# Design review of a minibinder against a DUF1990 domain-containing protein

A phenylalanine that directly follows a proline within a helix marks this site on the target, a DUF1990 domain-containing protein. The site also includes other nonpolar helical residues, several arginines and loops bearing tryptophans.

Target sequence: MLIDDFMPAFDVRERHHTLVLSSSDRAYEAARGIDLARSRAIRGLFAARGLPRLLRDRHRSPARSWTLDDLLGAGFVWLGEEPGREFVLGIVGTFWKPKGGIDRISPQDFVSYDHHGQAKGAWNFRVVPDGDERSFVTTETRVRVPDEASRRKFMLYWAAIGPFSGLIRKQALSLIKADAERA

Starting binder: DDLKKVEKLAKKLAKLLVKGFNGDDKEVKEFIELLESMYKILKKNGMSDEFLKALKKVIKELKEKEDKNEKDPKVYKAVILRFALYFFPDFFFH

Modelled complex:
């Protein structure tokens, strides 16, 4: 898997998959074109956070998208792609903390990135054909926290929050399935 | 061990959200018990004060709504989802 080239060692791994009743090319195109904001469940999660500006700025109509381009704009880095099979995003920083942030890096610096007190994450989508009209789509999240003291705190955090992050990943797969099977 | 116990509790909470939370008294009590159990284990294991304060605030809010006989499942779901989203990176919510 391409993700192994960027993060072979990790402290946590979360995998999800779904069967898609389409060719692998269609499933991959759907993954490449994902927009997380199309999920009612994900929109519900965002609304539950209660944006303070929603009541003060009534003239704005927040039709937001959450595509791969939006993720790159937010600080994810495009690590690589095997067209039709897998693409991998990376992220580094203190993003796992309540008030954490994202450090901007080049893709070339991701593998060697090993900052004390920080984490790095890798996120893929991979498509495996199962004949001409069926495919398995998988998504995997890996996180590495190089500093041992930070890693222990991260593991506790991940145990508590990880299953909720999994809801977002499952919704992503559901969107891919719906898009690929629609056509 | 304690880490696995926390993960098991969090999985139960996430499953209740996915299945559709009906908001009846039994489900609300189950959510509160799971969160209180998780709070105890996290505190014992040195979770950050900021995280523990956020979790305790969620538990208090759920109990207050239960005491006021709140029946709308969306109200309880919003409180629980706000806890989960408190710890996601802000860039998901721009």
């Amino acid at each position: 898997m391409l993700i192994d080239d960027f993060m072979p060692a990790f402290d946590v791994r979360e995998r999800h998959h779904t069967l898609v009743l389409s060719s692998s090319d269609r499933a991959y195109e759907a993954a490449r074109g994902i927009d997380l904001a199309r999920s009612r469940a994900i929109r519900g999660l965002f609304a539950a956070r209660g944006l303070p500006r929603l009541l003060r700025d009534r003239h704005r109509s927040p039709a937001r998208s959450w595509t791969l381009d939006d993720l790159l704009g937010a600080g994810f880095v495009w690590l690589g792609e095997e067209p039709g099979r897998e693409f991998v995003l990376g992220i580094v920083g203190t993003f796992w903390k309540p008030k954490g942030g994202i450090d901007r890096i080049s893709p070339q610096d991701f593998v060697s990135y090993d900052h004390h007190g920080q984490a790095k994450g890798a996120w893929n989508f991979r498509v495996v054909p199962d004949g001409d009209e069926r495919s398995f789509v998988t998504t995997e999240t890996r996180v590495r926290v190089p500093d041992e003291a930070s890693r222990r705190k991260f593991m506790l955090y991940w145990a508590a929050i990880g299953p909720f992050s999994g809801l977002i990943r499952k919704q992503a797969l559901s969107l891919i399935k719906a898009d690929a099977e629609r056509a | 061990d304690d880490l696995k116990k926390v993960e098991k509790l969090a999985k139960k909470l996430a499953k209740l959200l996915v299945k559709g939370f009906n908001g009846d008294d039994k489900e609300v009590k189950e959510f509160i018990e799971l969160l209180e159990s998780m709070y105890k284990i996290l505190k014992k294991n040195g979770m950050s004060d900021e995280f523990l304060k956020a979790l305790k605030k969620v538990i208090k809010e759920l109990k207050e709504k239960e005491d006021k006989n709140e029946k709308d499942p969306k109200v309880y779901k919003a409180v629980i989802l706000r806890f989960a989203l408190y710890f996601f990176p802000d860039f998901f919510f721009h």

The binder has four helices and a tail. Helix 1 lies along target M155 to L167, covering that phenylalanine, F164, while helix 4 and the tail reach target L45, R49, F95 and P98. All structures and outcomes here are computed, and none is confirmed by experiment.

1. E to D at position 50 and F to Y at position 51 alter helix 3 residues that touch target P98 and Y157, respectively. Upon these substitutions, the complex is predicted to form about as readily, so the start remains the running best. Both contacts survive, and binder Y51 adds a hydrogen bond to the target W96 backbone without evident benefit.

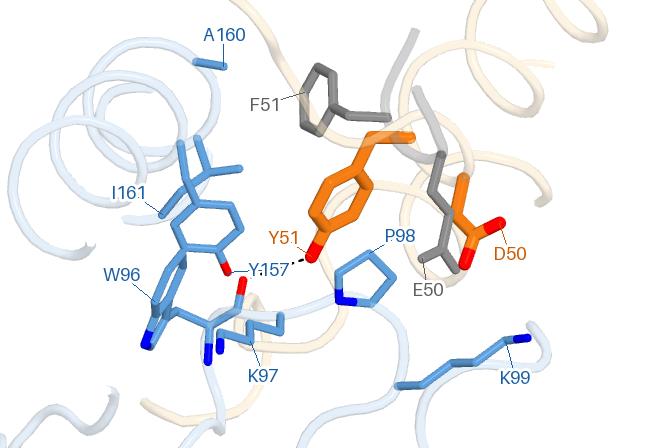
E to D at position 50 and F to Y at position 51, with old side chains gray, new ones orange and target residues, including W96, P98 and Y157, blue. In every panel, a dashed line is a polar contact in that particular model; the description keeps to bonds found in a majority of the models.

2. L to P at position 3 and V to I at position 6 change helix 1 where it meets target M155, L156, A159 and A160. Should the binder carry both, its predicted affinity falls sharply, and they are dropped. No reliable pose emerges. Proline may disturb the helix, though its effect is not isolated.

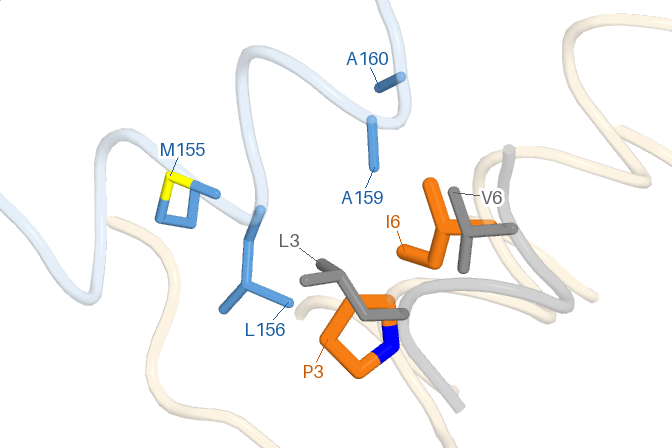
L to P at position 3 and V to I at position 6, beside target M155, L156, A159 and A160.

3. K to W at position 11 replaces a helix 1 contact with target P163, and H to D at position 94 changes the tail's tip, which grazes target W66. According to the prediction, this variant binds worse than the running best and is set aside. Its placement is uncertain, so contacts cannot explain the loss.

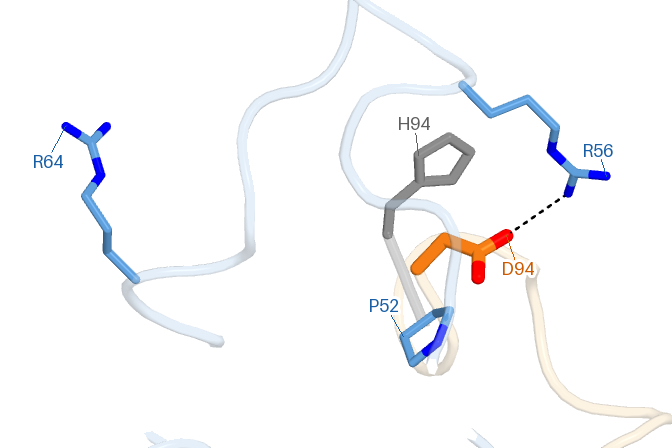
H to D at position 94, with target P52, R56 and R64.

4. A to L at position 78 enlarges a helix 4 residue that brushes target A48, while F to S at position 93 removes a tail ring from target F46 and R49. Carrying both, the binder is expected to attach about as firmly, and neither is kept. Neither new residue holds a lasting contact, suggesting the ring is dispensable in this pose.

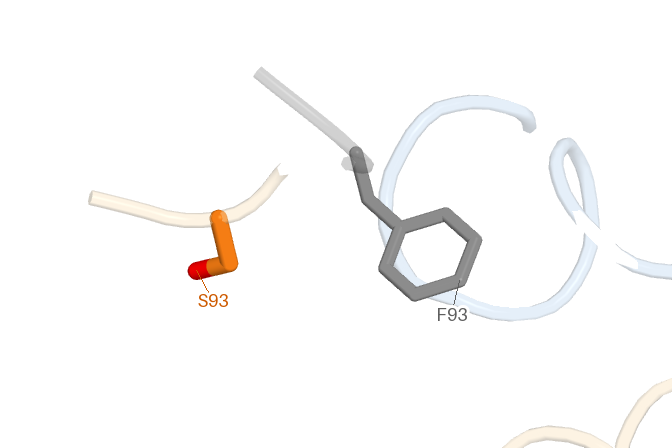
F to S at position 93, with the old binder laid onto the new pose and no target residue near enough to draw.

5. E to K at position 7 reverses a helix 1 charge resting against target A159. If it is introduced, predicted binding stays about the same, and glutamate remains. The lysine only skims target A159 and P163, so charge here probably matters little.

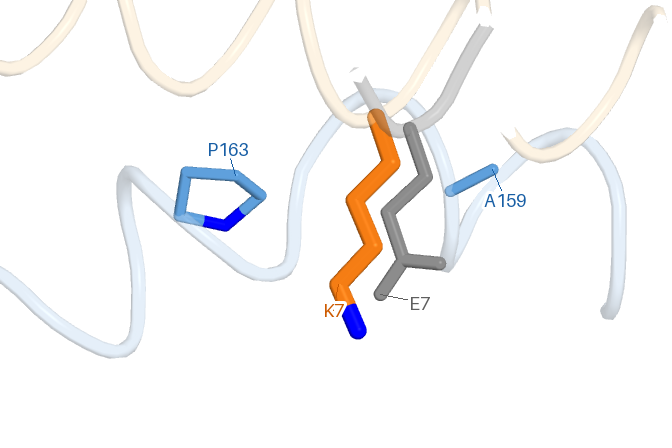
E to K at position 7, beside target A159 and P163.

6. L to K at position 13 changes a helix 1 contact with target F164, and Y to F at position 86 a helix 4 contact with target P98. Think of the pair as a large downgrade to predicted binding, which is not carried forward. The binder finds no dependable placement. Charge against a nonpolar ring is a plausible cause, although the lost hydroxyl may contribute.

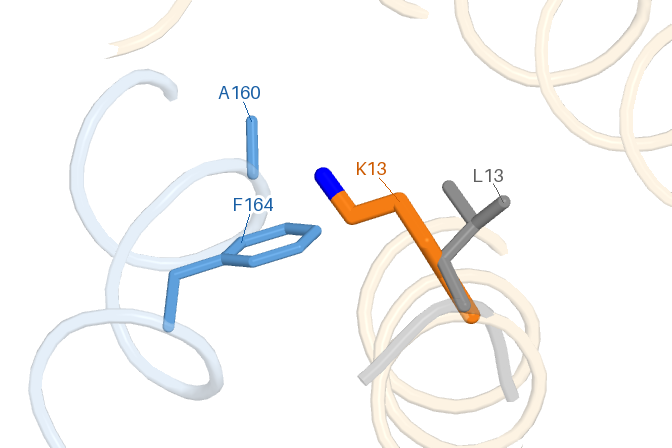
L to K at position 13, with the variant laid onto the earlier pose beside target A160 and F164.

7. A to L at position 10 adds bulk to helix 1 against target A160 and P163, while R to Q at position 82 neutralizes a helix 4 residue grazing target A48 and R49. Upon these substitutions, the modelled complex forms far less readily, and both are discarded. The pose is unresolved, but leucine may be too large where alanine lets the helices approach closely.

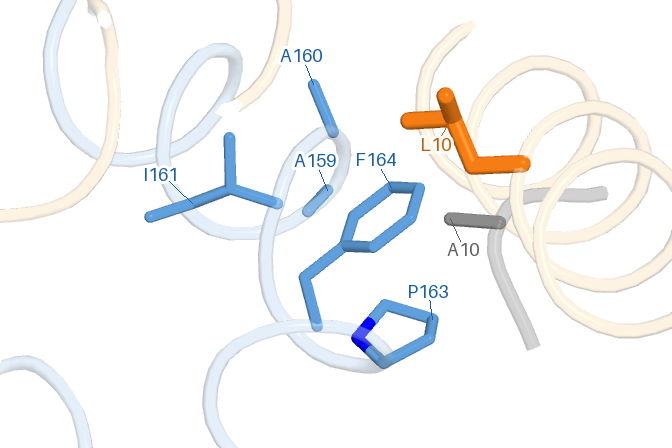
A to L at position 10, facing target A160, P163 and F164.

8. R to E at position 82 reverses the charge near target R49, and F to Q at position 88 replaces a tail ring lying on target F164, S165 and I168. Should the binder carry both, its predicted affinity rises, making this the running best. The pose shifts: binder Q88 hydrogen-bonds to target S165, binder E82 lightly meets target R49, P52 and L54, and binder L85 moves onto target I168. Reduced repulsion and the new bond may both help.

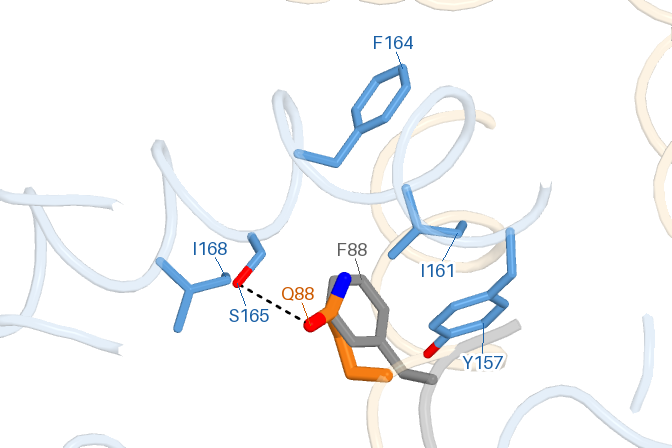
F to Q at position 88, near target F164, S165 and I168.

9. F to Y at position 83 adds a hydroxyl to a helix 4 residue with no persistent target contact. According to the prediction, the variant binds worse than the running best, so phenylalanine stays. The tyrosine hydrogen-bonds to the target A160 backbone and touches target I161 and F164, gains that leave the decline unexplained.

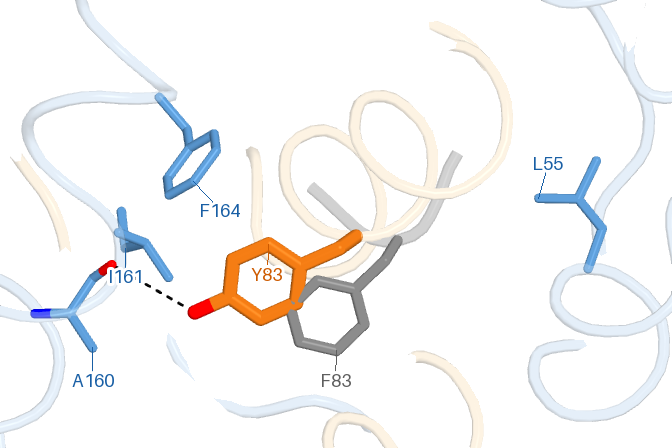
F to Y at position 83, with target A160, I161 and F164.

10. S to D at position 48 changes a loop residue lacking a regular target partner, and F to Q at position 92 replaces a tail contact with target I168. Carrying both, the binder is expected to attach more firmly and becomes the running best. Binder D48 forms a salt bridge with target K97, binder Q92 skims target G100 and I102, and binder F91 takes over target I168. The charge pair or the rearranged tail could be responsible.

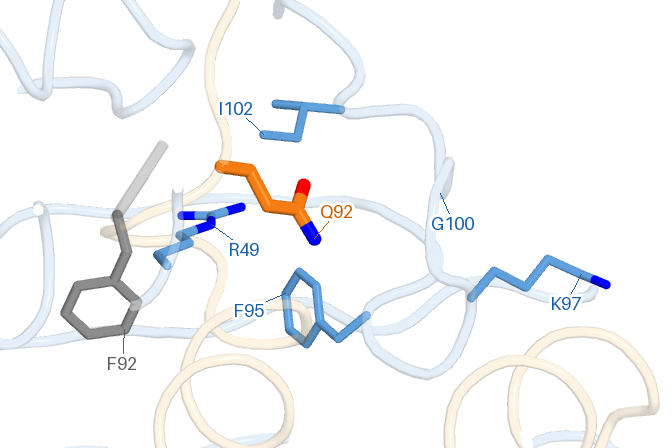
F to Q at position 92, with the old binder laid onto the new pose near target F95, G100 and I102.

11. F to L at position 51 removes a ring from target Y157 and I161, and E to N at position 82 neutralizes a residue touching target P52. If both are introduced, predicted binding weakens greatly, and the running best stands. Binder L51 retains only target Y157, while binder N82 brushes target L45 and R49. Lost packing and lost charge are both plausible causes.

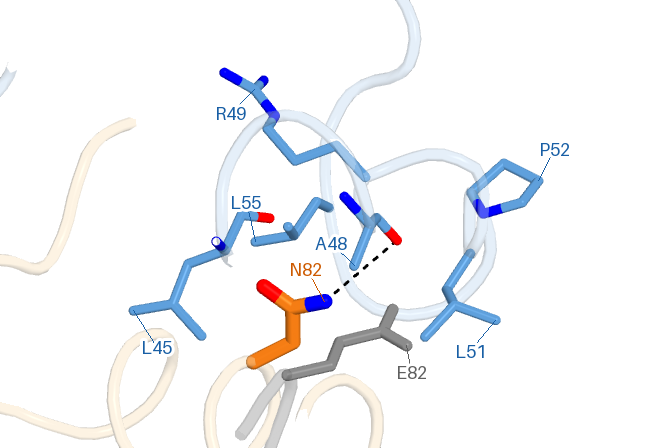
E to N at position 82, near target L45, R49 and P52.

12. E to I at position 7 alters the contact with target A159, and L to S at position 42 shrinks a helix 2 residue on target L156. Think of this as a large downgrade to computed binding, with neither substitution retained. The pose shifts, and the isoleucine still meets target A159, but the serine hardly reaches target L156. Since position 7 tolerates lysine, losing the leucine is the likelier cause.

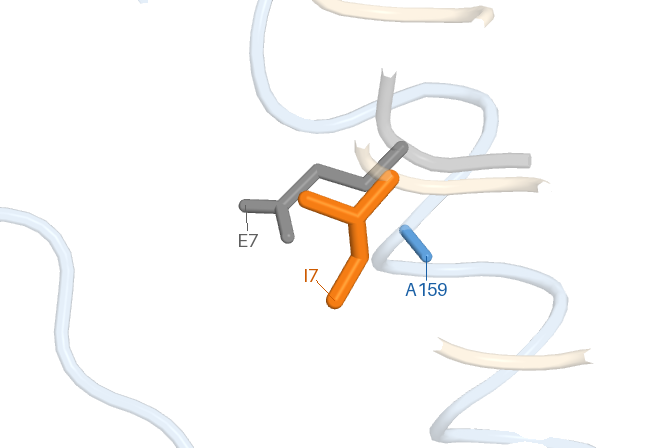
E to I at position 7, beside target A159.

13. D to G at position 90 removes a tail side chain that touches target F76 and forms a salt bridge with target R169. Upon this substitution, the complex is predicted to form more readily, giving a new running best. A backbone hydrogen bond to target W66 persists, binder E61 gains a salt bridge with target R49, and binder K74 and A78 meet target L45 and R49, respectively. Glycine's flexibility may let the binder settle better.

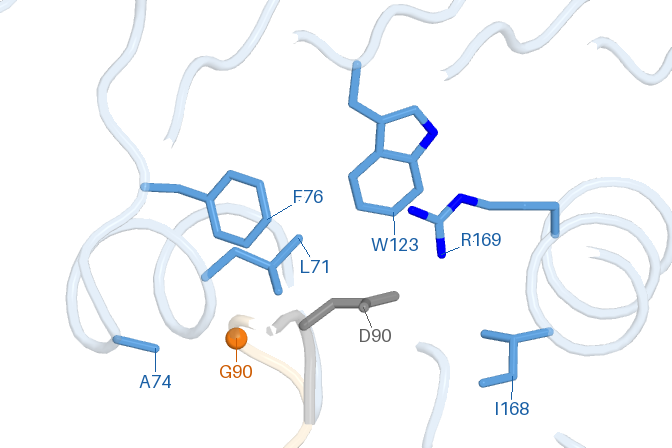
D to G at position 90, with target F76, W123 and R169.

14. A to S at position 10 and A to V at position 14 modestly enlarge helix 1 residues facing target A160, P163, F164 and L167. Should the binder carry both, its predicted affinity holds roughly steady, and the alanines stay. Both positions keep their contacts, and binder S10 hydrogen-bonds to the target A160 backbone. Small additions appear to fit.

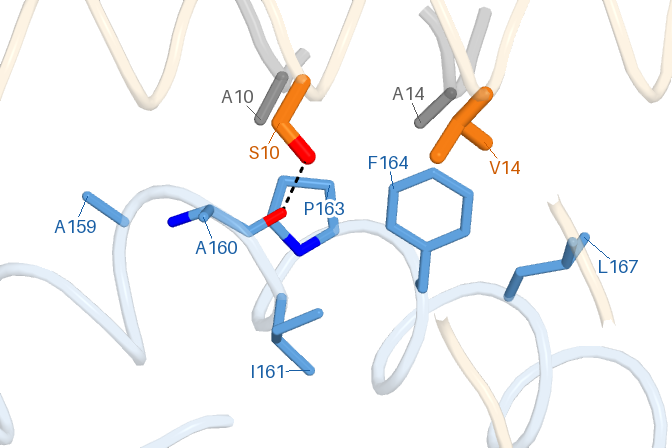
A to S at position 10 and A to V at position 14, along target A160, P163, F164 and L167.

15. V to F at position 6 and E to W at position 7 put rings where valine meets target A159 and A160 and glutamate skims target A159 and P163. According to the prediction, the variant binds far worse than the running best and is dropped. Both rings reach the target, but binder A10 loses target A160 and P163, and binder K11 also loses that proline. The bulk probably props helix 1 away.

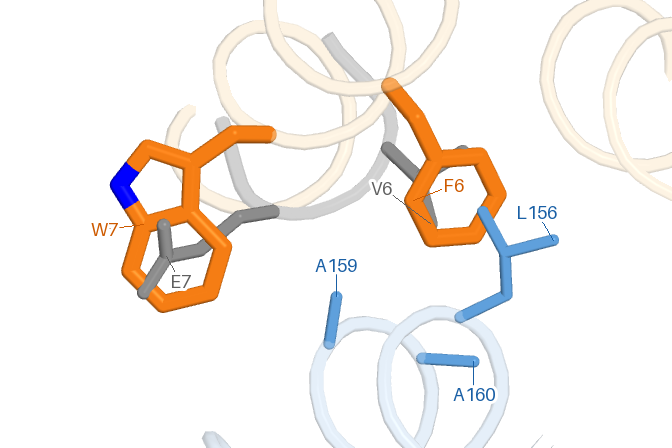
V to F at position 6 and E to W at position 7, beside target L156, A159 and A160.

16. E to A at position 82 removes a side chain now touching target F46 and L54 and salt-bridged to target R49. F to E at position 93 replaces a ring on target F46, P62 and A63. Carrying both, the binder is expected to attach less firmly, so neither is kept. Binder A82 grazes target L51 and L55, binder E93 finds no stable partner, and binder E61 also loses its bridge to target R49. Either substitution could account for the decline.

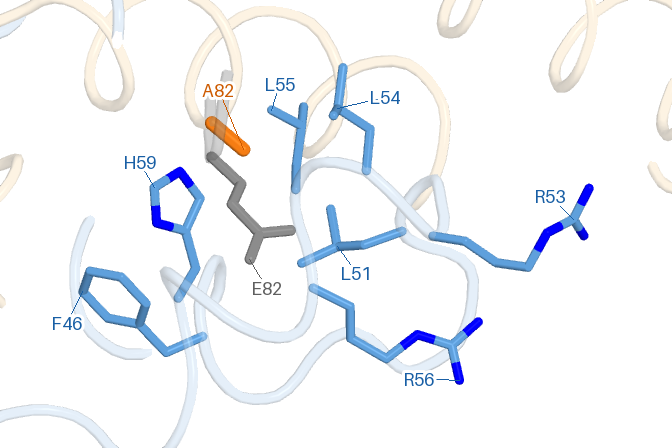
E to A at position 82, with target F46, L51, L54 and L55.

17. F to L at position 87 changes a helix 4 contact with target W96, P98 and I161. F to M at position 91 changes a tail residue among target L36, W66, L71, W123 and I168. If both are introduced, predicted binding stays about the same, and the running best stands. Binder L87 keeps target P98, I161 and a backbone hydrogen bond to target Y157, while binder M91 makes only glancing contacts. Neither ring seems essential.

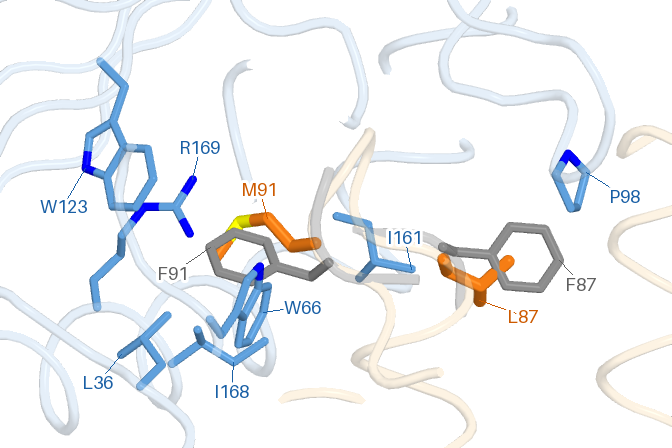
F to L at position 87 and F to M at position 91, among target L36, W66, P98, I161 and I168.

18. L to F at position 42 enlarges the helix 2 contact with target L156. Think of it as a large downgrade to predicted binding, so leucine stays. The ring touches target L156 and A160, but binder K11, A14 and D48 lose target P163, L167 and W96, respectively. With the serine variant also faring poorly, this position seems to need a closely matched size.

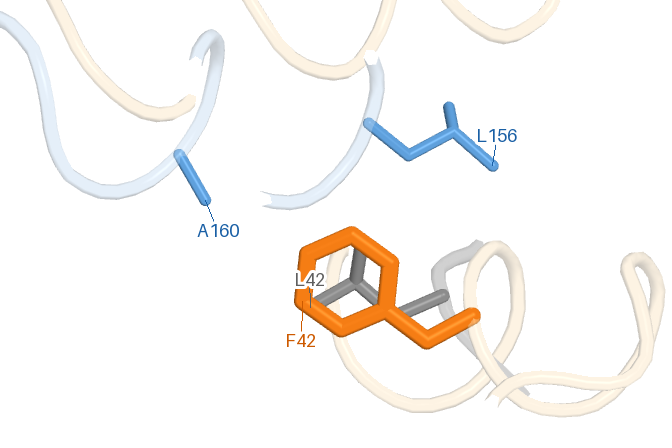
L to F at position 42, beside target L156 and A160.

The best design overall comes from trial 13 and is predicted to bind far better than the start, with a confidently modelled interface. It carries D48, E82, Q88, G90 and Q92.

Final binder: DDLKKVEKLAKKLAKLLVKGFNGDDKEVKEFIELLESMYKILKKNGMDDEFLKALKKVIKELKEKEDKNEKDPKVYKAVILEFALYFQPGFQFH

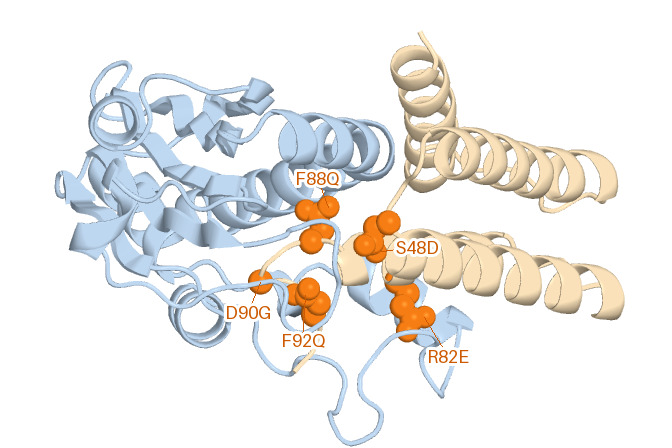
The final complex, with the target pale blue, the binder pale orange and side chains that differ from the start as orange spheres.

The predictions favor a close, mostly nonpolar fit along target M155 to L167. On the binder, that means leucine at 3, 13 and 42, valine at 6, small residues at 10 and 14, and an aromatic ring at 51. Binder positions 87 and 91 add nonpolar packing but need not be aromatic.

They also favor acidic binder residues at 48 and 82, near target K97 and R49, and glutamines at 88 and 92, although these gains come in pairs and cannot be assigned singly. Glycine at binder position 90 is the only gain isolated by a single substitution.

The predictions argue directly against phenylalanine at binder position 42 and tyrosine at 83. With less certainty, they discourage proline at 3, bulk at 6 or 10, charge at 13, serine at 42 and loss of the acid at 82. An added hydrogen bond does not by itself promise better predicted binding, so the fit of the whole binder deserves more weight than any one new contact.